Biochemist: What surface does this nanobody cover on its target, a PRD domain-containing protein from Lactobacillus?

The target sequence is MIGLLTETKEKIEVLKKAEKADDKGIRFIQEIDKDFKNSNPYKVEMLLIHLLMVFERAKNNETVDTMPEELWQQITHKKSFSKANKYWKSIQDRVPYKINESEKQYVIMHLVNVISEGND

The starting binder is QVQLVESGGGLVQAGGSLRLSCAASGRTFSINIMGWFRQAPGKEREIVGAIWIAGDLTYYADSVRGRVTISRDYAQNTVYLQMNSLKPEDTAVYYCAAAGRLLPRSSLTPENFDYWGQGTQVTVSS

Predicted complex (target, then binder):
Amino acid sequence: MIGLLTETKEKIEVLKKAEKADDKGIRFIQEIDKDFKNSNPYKVEMLLIHLLMVFERAKNNETVDTMPEELWQQITHKKSFSKANKYWKSIQDRVPYKINESEKQYVIMHLVNVISEGND
Amino acid sequence: QVQLVESGGGLVQAGGSLRLSCAASGRTFSINIMGWFRQAPGKEREIVGAIWIAGDLTYYADSVRGRVTISRDYAQNTVYLQMNSLKPEDTAVYYCAAAGRLLPRSSLTPENFDYWGQGTQVTVSS
């Protein structure tokens, strides 16, 4: 199986060369990647690339749409939500950029997706 | 720029099944939601169902609930619409659509989707 990590590294290099990702953002997602080596590599890629986009928006003072409340309620009711939320709390102080509540909710959505792989 | 291509339409007997595919290409990482719409002759284009890309979150219109399933192949950037127990009233052109922002269920209308496929005809004979 071709490892998604190789493909993900290539996409990250493209973003870095385009100045859409910086060294501290890249170092952060490399640390996050270590926690998900047994997860679905395509879901992990989605999480890591999303994080880089969050950091780019923060650098440019850009915003995202508010997370729709009905979607957030569905996310909080997922079996993996407790683990995803706990994981977020364990890493939030290391996040290299200040992010708002909507960005946090989108990150938790991705974490729920990545962590759910082992539930069944 | 995102391109969407539907496939899998055709003629089927009532009670039968079809699976539609929507392959996405281009800047697909900018998509947050994909939806399936349909338009029957003389009717307006209506939502069939949607999937919020970063999760297992799906929505289905009441007219098809229990008969359709939306699923995703992450590696191929493809979304599927599995339709079972088809009825003559399901006859329509089916369209794949995508949006770059998250939409609540109340906003799943054609004007809120940015990208559209060409459509694929589904005909259910009695």

Structural biologist: A largely helical face with adjoining loops, mixing hydrophobic and charged side chains. The structures and binding effects all come from computation, not measurement. Numbering runs sequentially along each chain, with no antibody scheme.

Biochemist: The first trial is Ala54Thr in the binder's CDR2, where alanine rests against the target's Met109 and His110. Does predicted binding go down?

Structural biologist: No, it stays about level, and the baseline, our best design so far, keeps alanine. Threonine retains Met109 but loses His110, so its extra bulk seems to buy nothing.

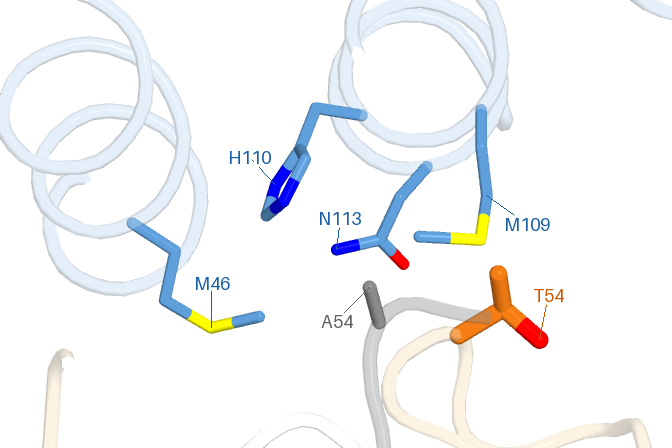
Ala54Thr near target Met109 and His110, with the old side chain gray, the new one orange and target residues blue. Dashes in these pictures mark polar contacts in a single prediction; a bond that most other predictions lack is treated as absent in the text.

Biochemist: Asn32 in CDR1 has no stable contact with the target. Is the binder improved by Asn32Leu?

Structural biologist: It appears so in the model, and this becomes the baseline. Leucine reaches target Tyr106, though binder Tyr74 loses target Tyr42. A hydrophobic side chain probably suits that aromatic neighbor better than an amide does.

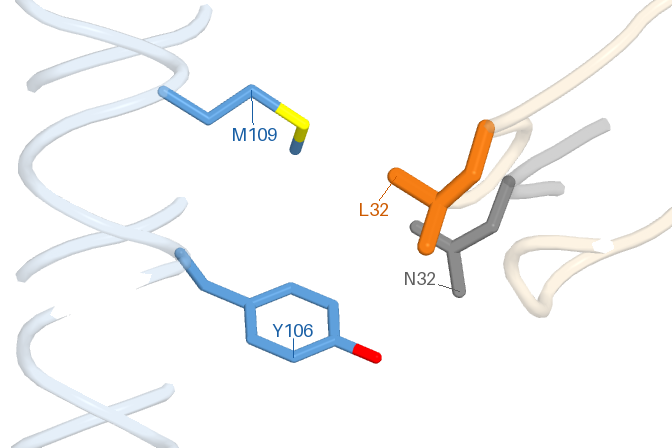
Asn32Leu with target Tyr106 and Met109.

Biochemist: Leu57 in CDR2 now lies against target Gln74 and Lys78. Should Leu57Ile count as a gain-of-binding substitution?

Structural biologist: Yes, it gains predicted binding and is carried forward. Isoleucine keeps Gln74 and trades Lys78 for Leu71, while binder Phe29 picks up target Lys11. Branching closer to the backbone may fit the hydrophobic part of this helix better.

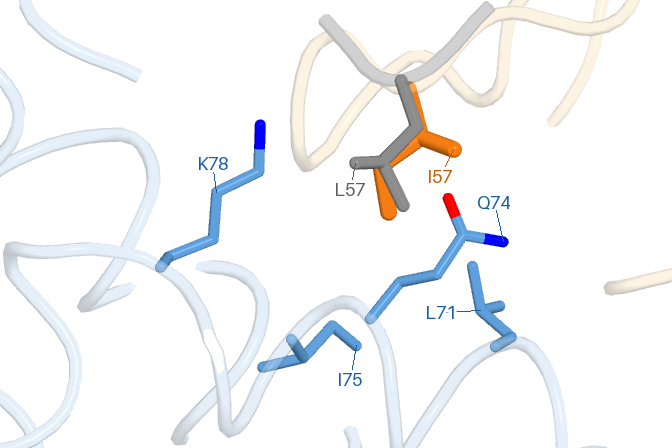
Leu57Ile with target Leu71, Gln74, Ile75 and Lys78.

Biochemist: Phe29 in CDR1 touches target Lys11, Ile49 and Met53. Would Phe29Ile hurt the grip?

Structural biologist: No, predicted binding holds roughly steady, so phenylalanine stays. Isoleucine meets Met46 and Ile49, and binder Arg105 gains a hydrogen bond to target Gln74. The patch seems to accept different hydrophobic shapes.

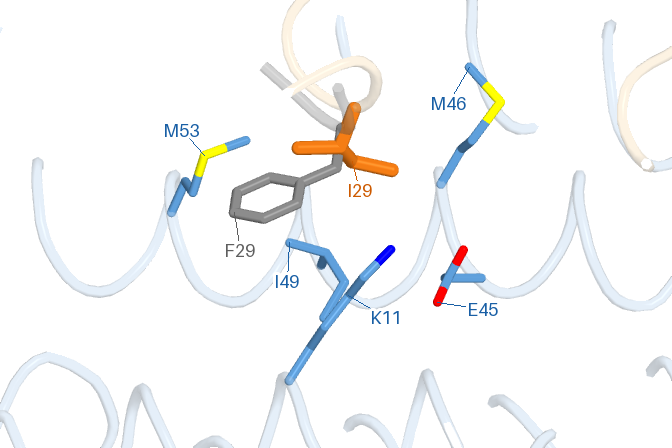
Phe29Ile with target Lys11, Met46, Ile49 and Met53.

Biochemist: Arg105 in CDR3 sits against target Glu70, forming a salt bridge and a backbone hydrogen bond. Could Arg105Leu weaken the interaction?

Structural biologist: Yes, the prediction is far worse, and arginine stays. No reliable binding arrangement emerges, so I can only infer that losing the charge pair matters.

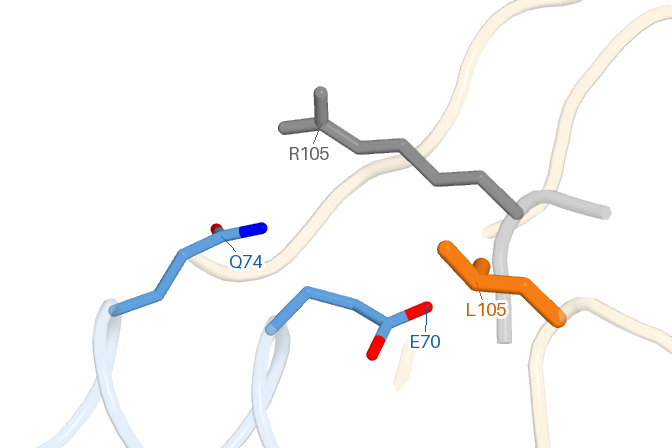
Arg105Leu with target Glu70 and Gln74.

Biochemist: Next, Ala54Tyr, Arg101His and Leu103Met come together. Ala54 contacts target Met109, while in CDR3 Arg101 grazes target Asp65 and Leu103 grazes Pro68. Does binding drop?

Structural biologist: Yes, predicted binding falls sharply, and all are discarded. The model cannot place this binder confidently. Tyrosine might crowd alanine's spot, but no single substitution can be blamed.

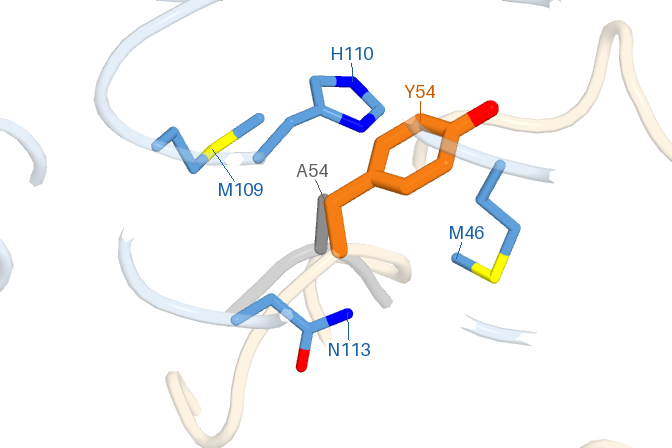
Ala54Tyr with target Met46, Met109, His110 and Asn113.

Biochemist: Gly55 in CDR2 only brushes target Lys78 and Asn113. Does Gly55Arg improve the binder?

Structural biologist: It appears not; predicted binding worsens greatly, with no dependable placement, and the baseline stands. A long, charged side chain may find no room here, and could be repelled by Lys78.

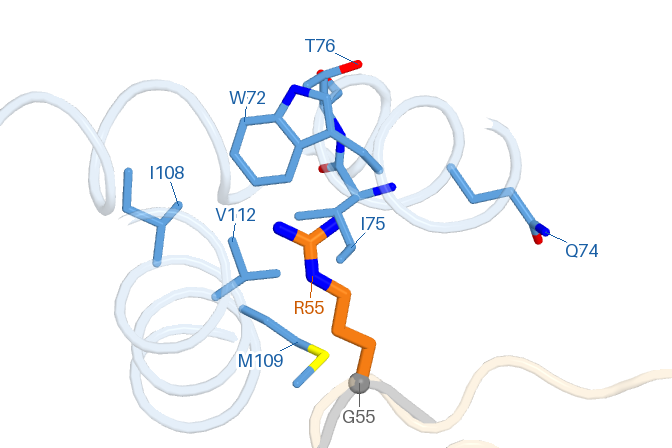
Gly55Arg laid onto the earlier design's pose, with target Gln74, Ile75, Met109 and Val112.

Biochemist: Back to Arg105, the salt-bridge partner of target Glu70. Is Arg105Gly a gain-of-binding variant?

Structural biologist: No, it loses predicted binding and is dropped. Glycine hardly reaches Glu70, and the salt bridge and hydrogen bond are gone. Both replacements suggest the positive charge matters, though the contacts don't explain why leucine costs more.

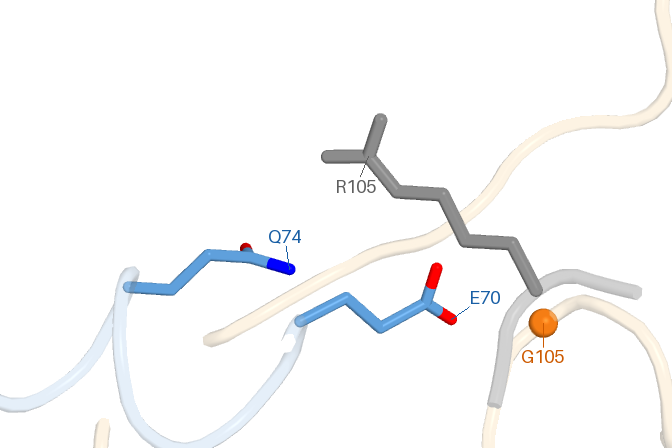
Arg105Gly with target Glu70 and Gln74.

Biochemist: And Gly55 again, with its light touch on target Lys78 and Asn113: would Gly55Ala loosen the grip?

Structural biologist: No, predicted binding improves greatly, giving a new baseline. Alanine nestles against Ile75 and Met109 and makes a backbone hydrogen bond to Lys78. Binder Ile57 also gains Lys78, while Phe29 loses target Lys11. I infer a small hydrophobic hollow that takes a methyl group but not arginine.

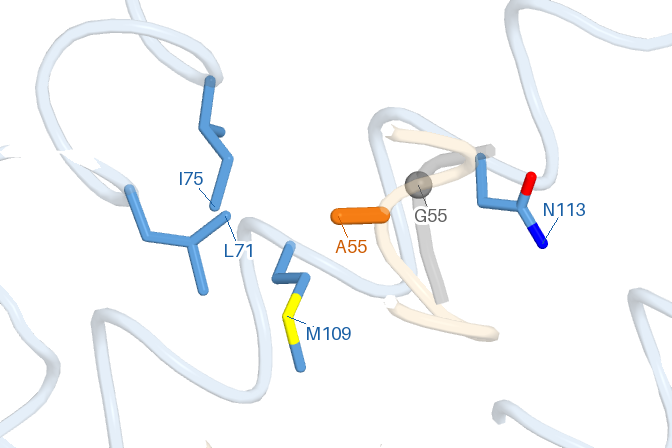
Gly55Ala with target Leu71, Ile75, Met109 and Asn113.

Biochemist: Pro104 in CDR3 leans on target Pro68. Could Pro104Ala weaken binding?

Structural biologist: Unlikely; the prediction is similar, and proline remains. Alanine also contacts Pro68, so the ring seems dispensable.

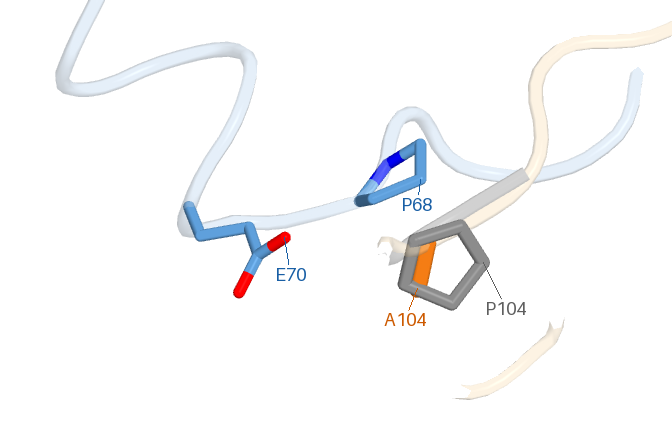
Pro104Ala with target Pro68 and Glu70.

Biochemist: Now Phe29Tyr and Ser30Ile in CDR1, with Ile53Leu in CDR2. Phe29 lies on target Ile49 and Met53, Ser30 has no lasting contact, and Ile53 meets target Met46. Does binding decline?

Structural biologist: No, it is predicted to rise, and all three join the baseline. Tyr29 keeps the same partners, Ile30 makes no stable contact either, and Leu53 only skims Met46 and Asn113. These contacts don't explain the gain, and none of the substitutions can take individual credit.

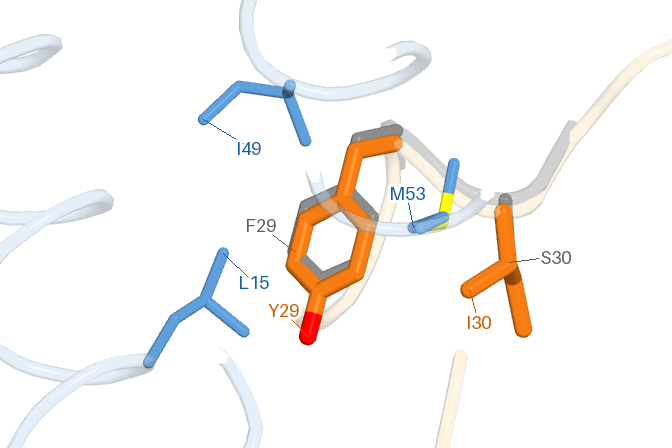
Phe29Tyr and Ser30Ile with target Leu15, Ile49 and Met53.

Biochemist: Thr28 in CDR1 grazes target Lys11, Arg101 grazes Asp65, and Pro104 rests on Pro68. Is the binder improved by Thr28Tyr, Arg101Leu and Pro104Asp together?

Structural biologist: It appears not; the prediction is much worse, and none is kept. Tyr28 gains packing and a hydrogen bond with Lys11, Leu101 remains marginal at Asp65, and Asp104 still meets Pro68. Adding an acid and removing a positive charge near target Glu70 and Asp65 could be unfavorable, but the effects aren't separated.

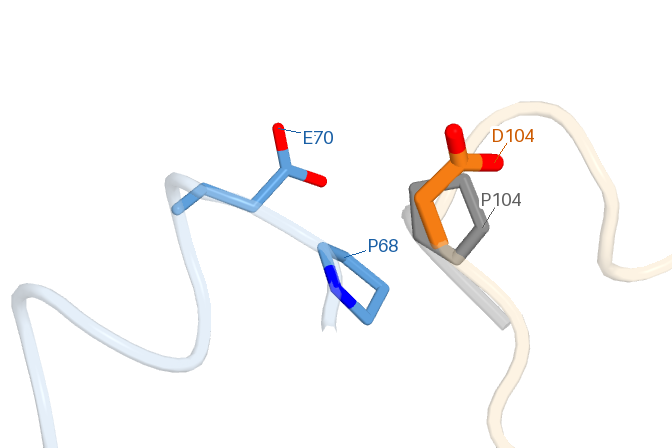
Pro104Asp with target Pro68 and Glu70.

Biochemist: Pro104Ala returns on the current baseline, where proline still contacts target Pro68. Does it gain binding here?

Structural biologist: No, it is again about neutral in the model, so proline stays. Alanine preserves the contact, suggesting that a small nonpolar group suffices.

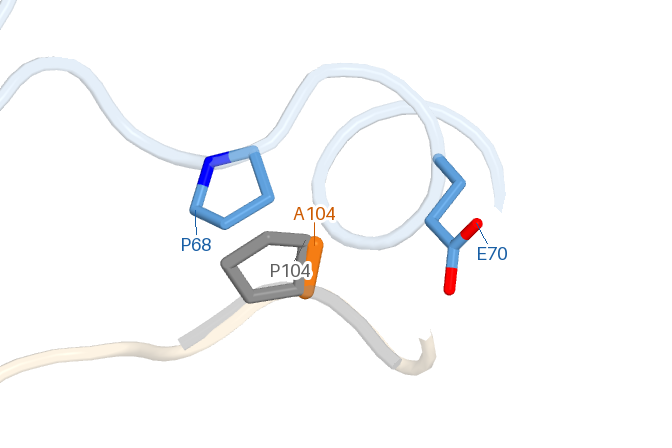
Pro104Ala with target Pro68 and Glu70.

Biochemist: Its neighbor Leu103 makes only glancing contact with target Pro68. Would Leu103Pro hurt the grip?

Structural biologist: Yes, predicted binding weakens severely, and leucine stays. Proline touches Pro68 just as lightly, but binder Arg105 loses its packing against target Glu70. Proline restricts the backbone, so it may reshape CDR3 and displace that arginine.

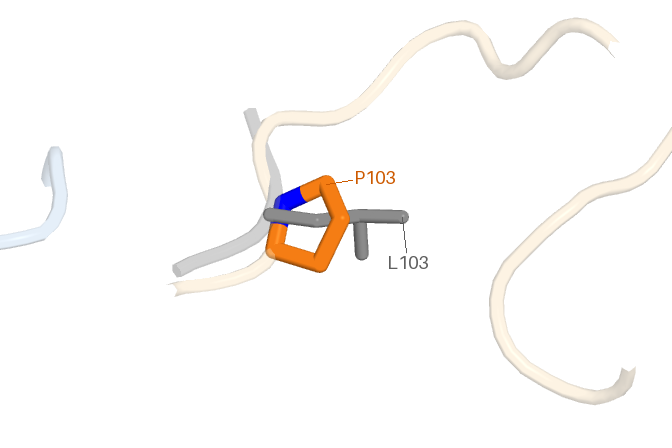
Leu103Pro, with no target residue close enough to be drawn.

Biochemist: Ala54 contacts target Met109 and His110, and Asp56 in CDR2 brushes Lys78 and Asn113. Leu102 in CDR3 sits among target Met67, Pro68, Leu71, Tyr106 and Met109. Could Ala54Phe, Asp56Asn and Leu102Tyr together weaken the interaction?

Structural biologist: Yes, they are predicted to weaken it greatly, and the baseline stands. Phe54 adds target Met46, Asn56 skims Lys78 and Asp120, and Tyr102 loses Met67, Pro68 and Leu71. Tyrosine may fit leucine's pocket poorly, though crowding at 54 or the lost charge at 56 could also contribute.

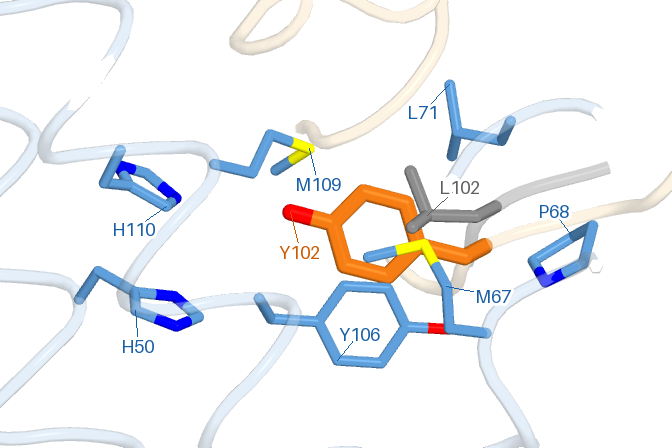
Leu102Tyr with target Met67, Pro68, Leu71, Tyr106 and Met109.

Biochemist: Ser107 in CDR3 has no persistent target contact. After Ser107Gly, does binding go down?

Structural biologist: No, the prediction stays about level, and serine is kept. Glycine makes no stable contact either, as expected for a position outside the interface.

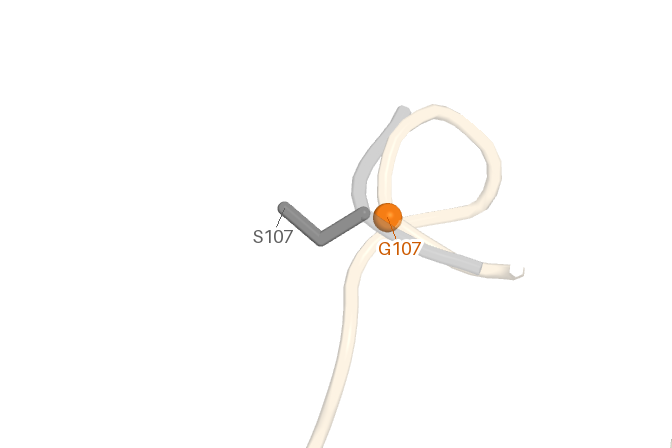
Ser107Gly, with no target residue near enough to be drawn.

Biochemist: Which design is best overall?

Structural biologist: The one carrying Phe29Tyr, Ser30Ile, Asn32Leu, Ile53Leu, Gly55Ala and Leu57Ile. It is predicted to bind far better than the start, with a confidently modelled interface.

Its sequence is QVQLVESGGGLVQAGGSLRLSCAASGRTYIILIMGWFRQAPGKEREIVGAIWLAADITYYADSVRGRVTISRDYAQNTVYLQMNSLKPEDTAVYYCAAAGRLLPRSSLTPENFDYWGQGTQVTVSS

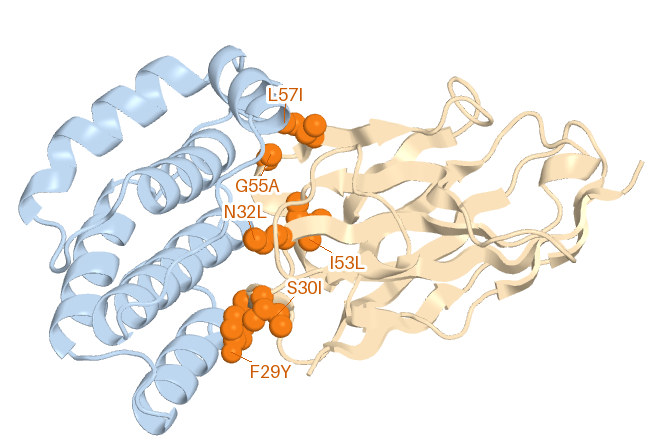
The final complex, with the target pale blue, the binder pale orange and the side chains that differ from the start as orange spheres.

Biochemist: So what does this target want from a binder?

Structural biologist: The predictions favor closely fitted hydrophobic side chains, with a salt bridge from binder Arg105 to target Glu70. In CDR2, they favor alanine at 55 against target Ile75 and Met109, a small residue at 54, and isoleucine at 57 along target Leu71, Gln74 and Lys78, with Trp52 also on Leu71. In CDR3, Leu102 occupies the pocket between target Met67 and Tyr106, and 104 takes proline or alanine.

In CDR1, position 29 accepts aromatic or aliphatic bulk near target Ile49. Leucine is favored over asparagine at 32, although its Tyr106 contact does not persist in the final model. The binder's framework Tyr74 and Ala75, never varied, cover target Tyr42.

The predictions argue against leucine or glycine at 105, arginine at 55 and proline at 103. Aromatics at 54 or 102 and aspartate at 104 are suspect too, but they appear only alongside other substitutions.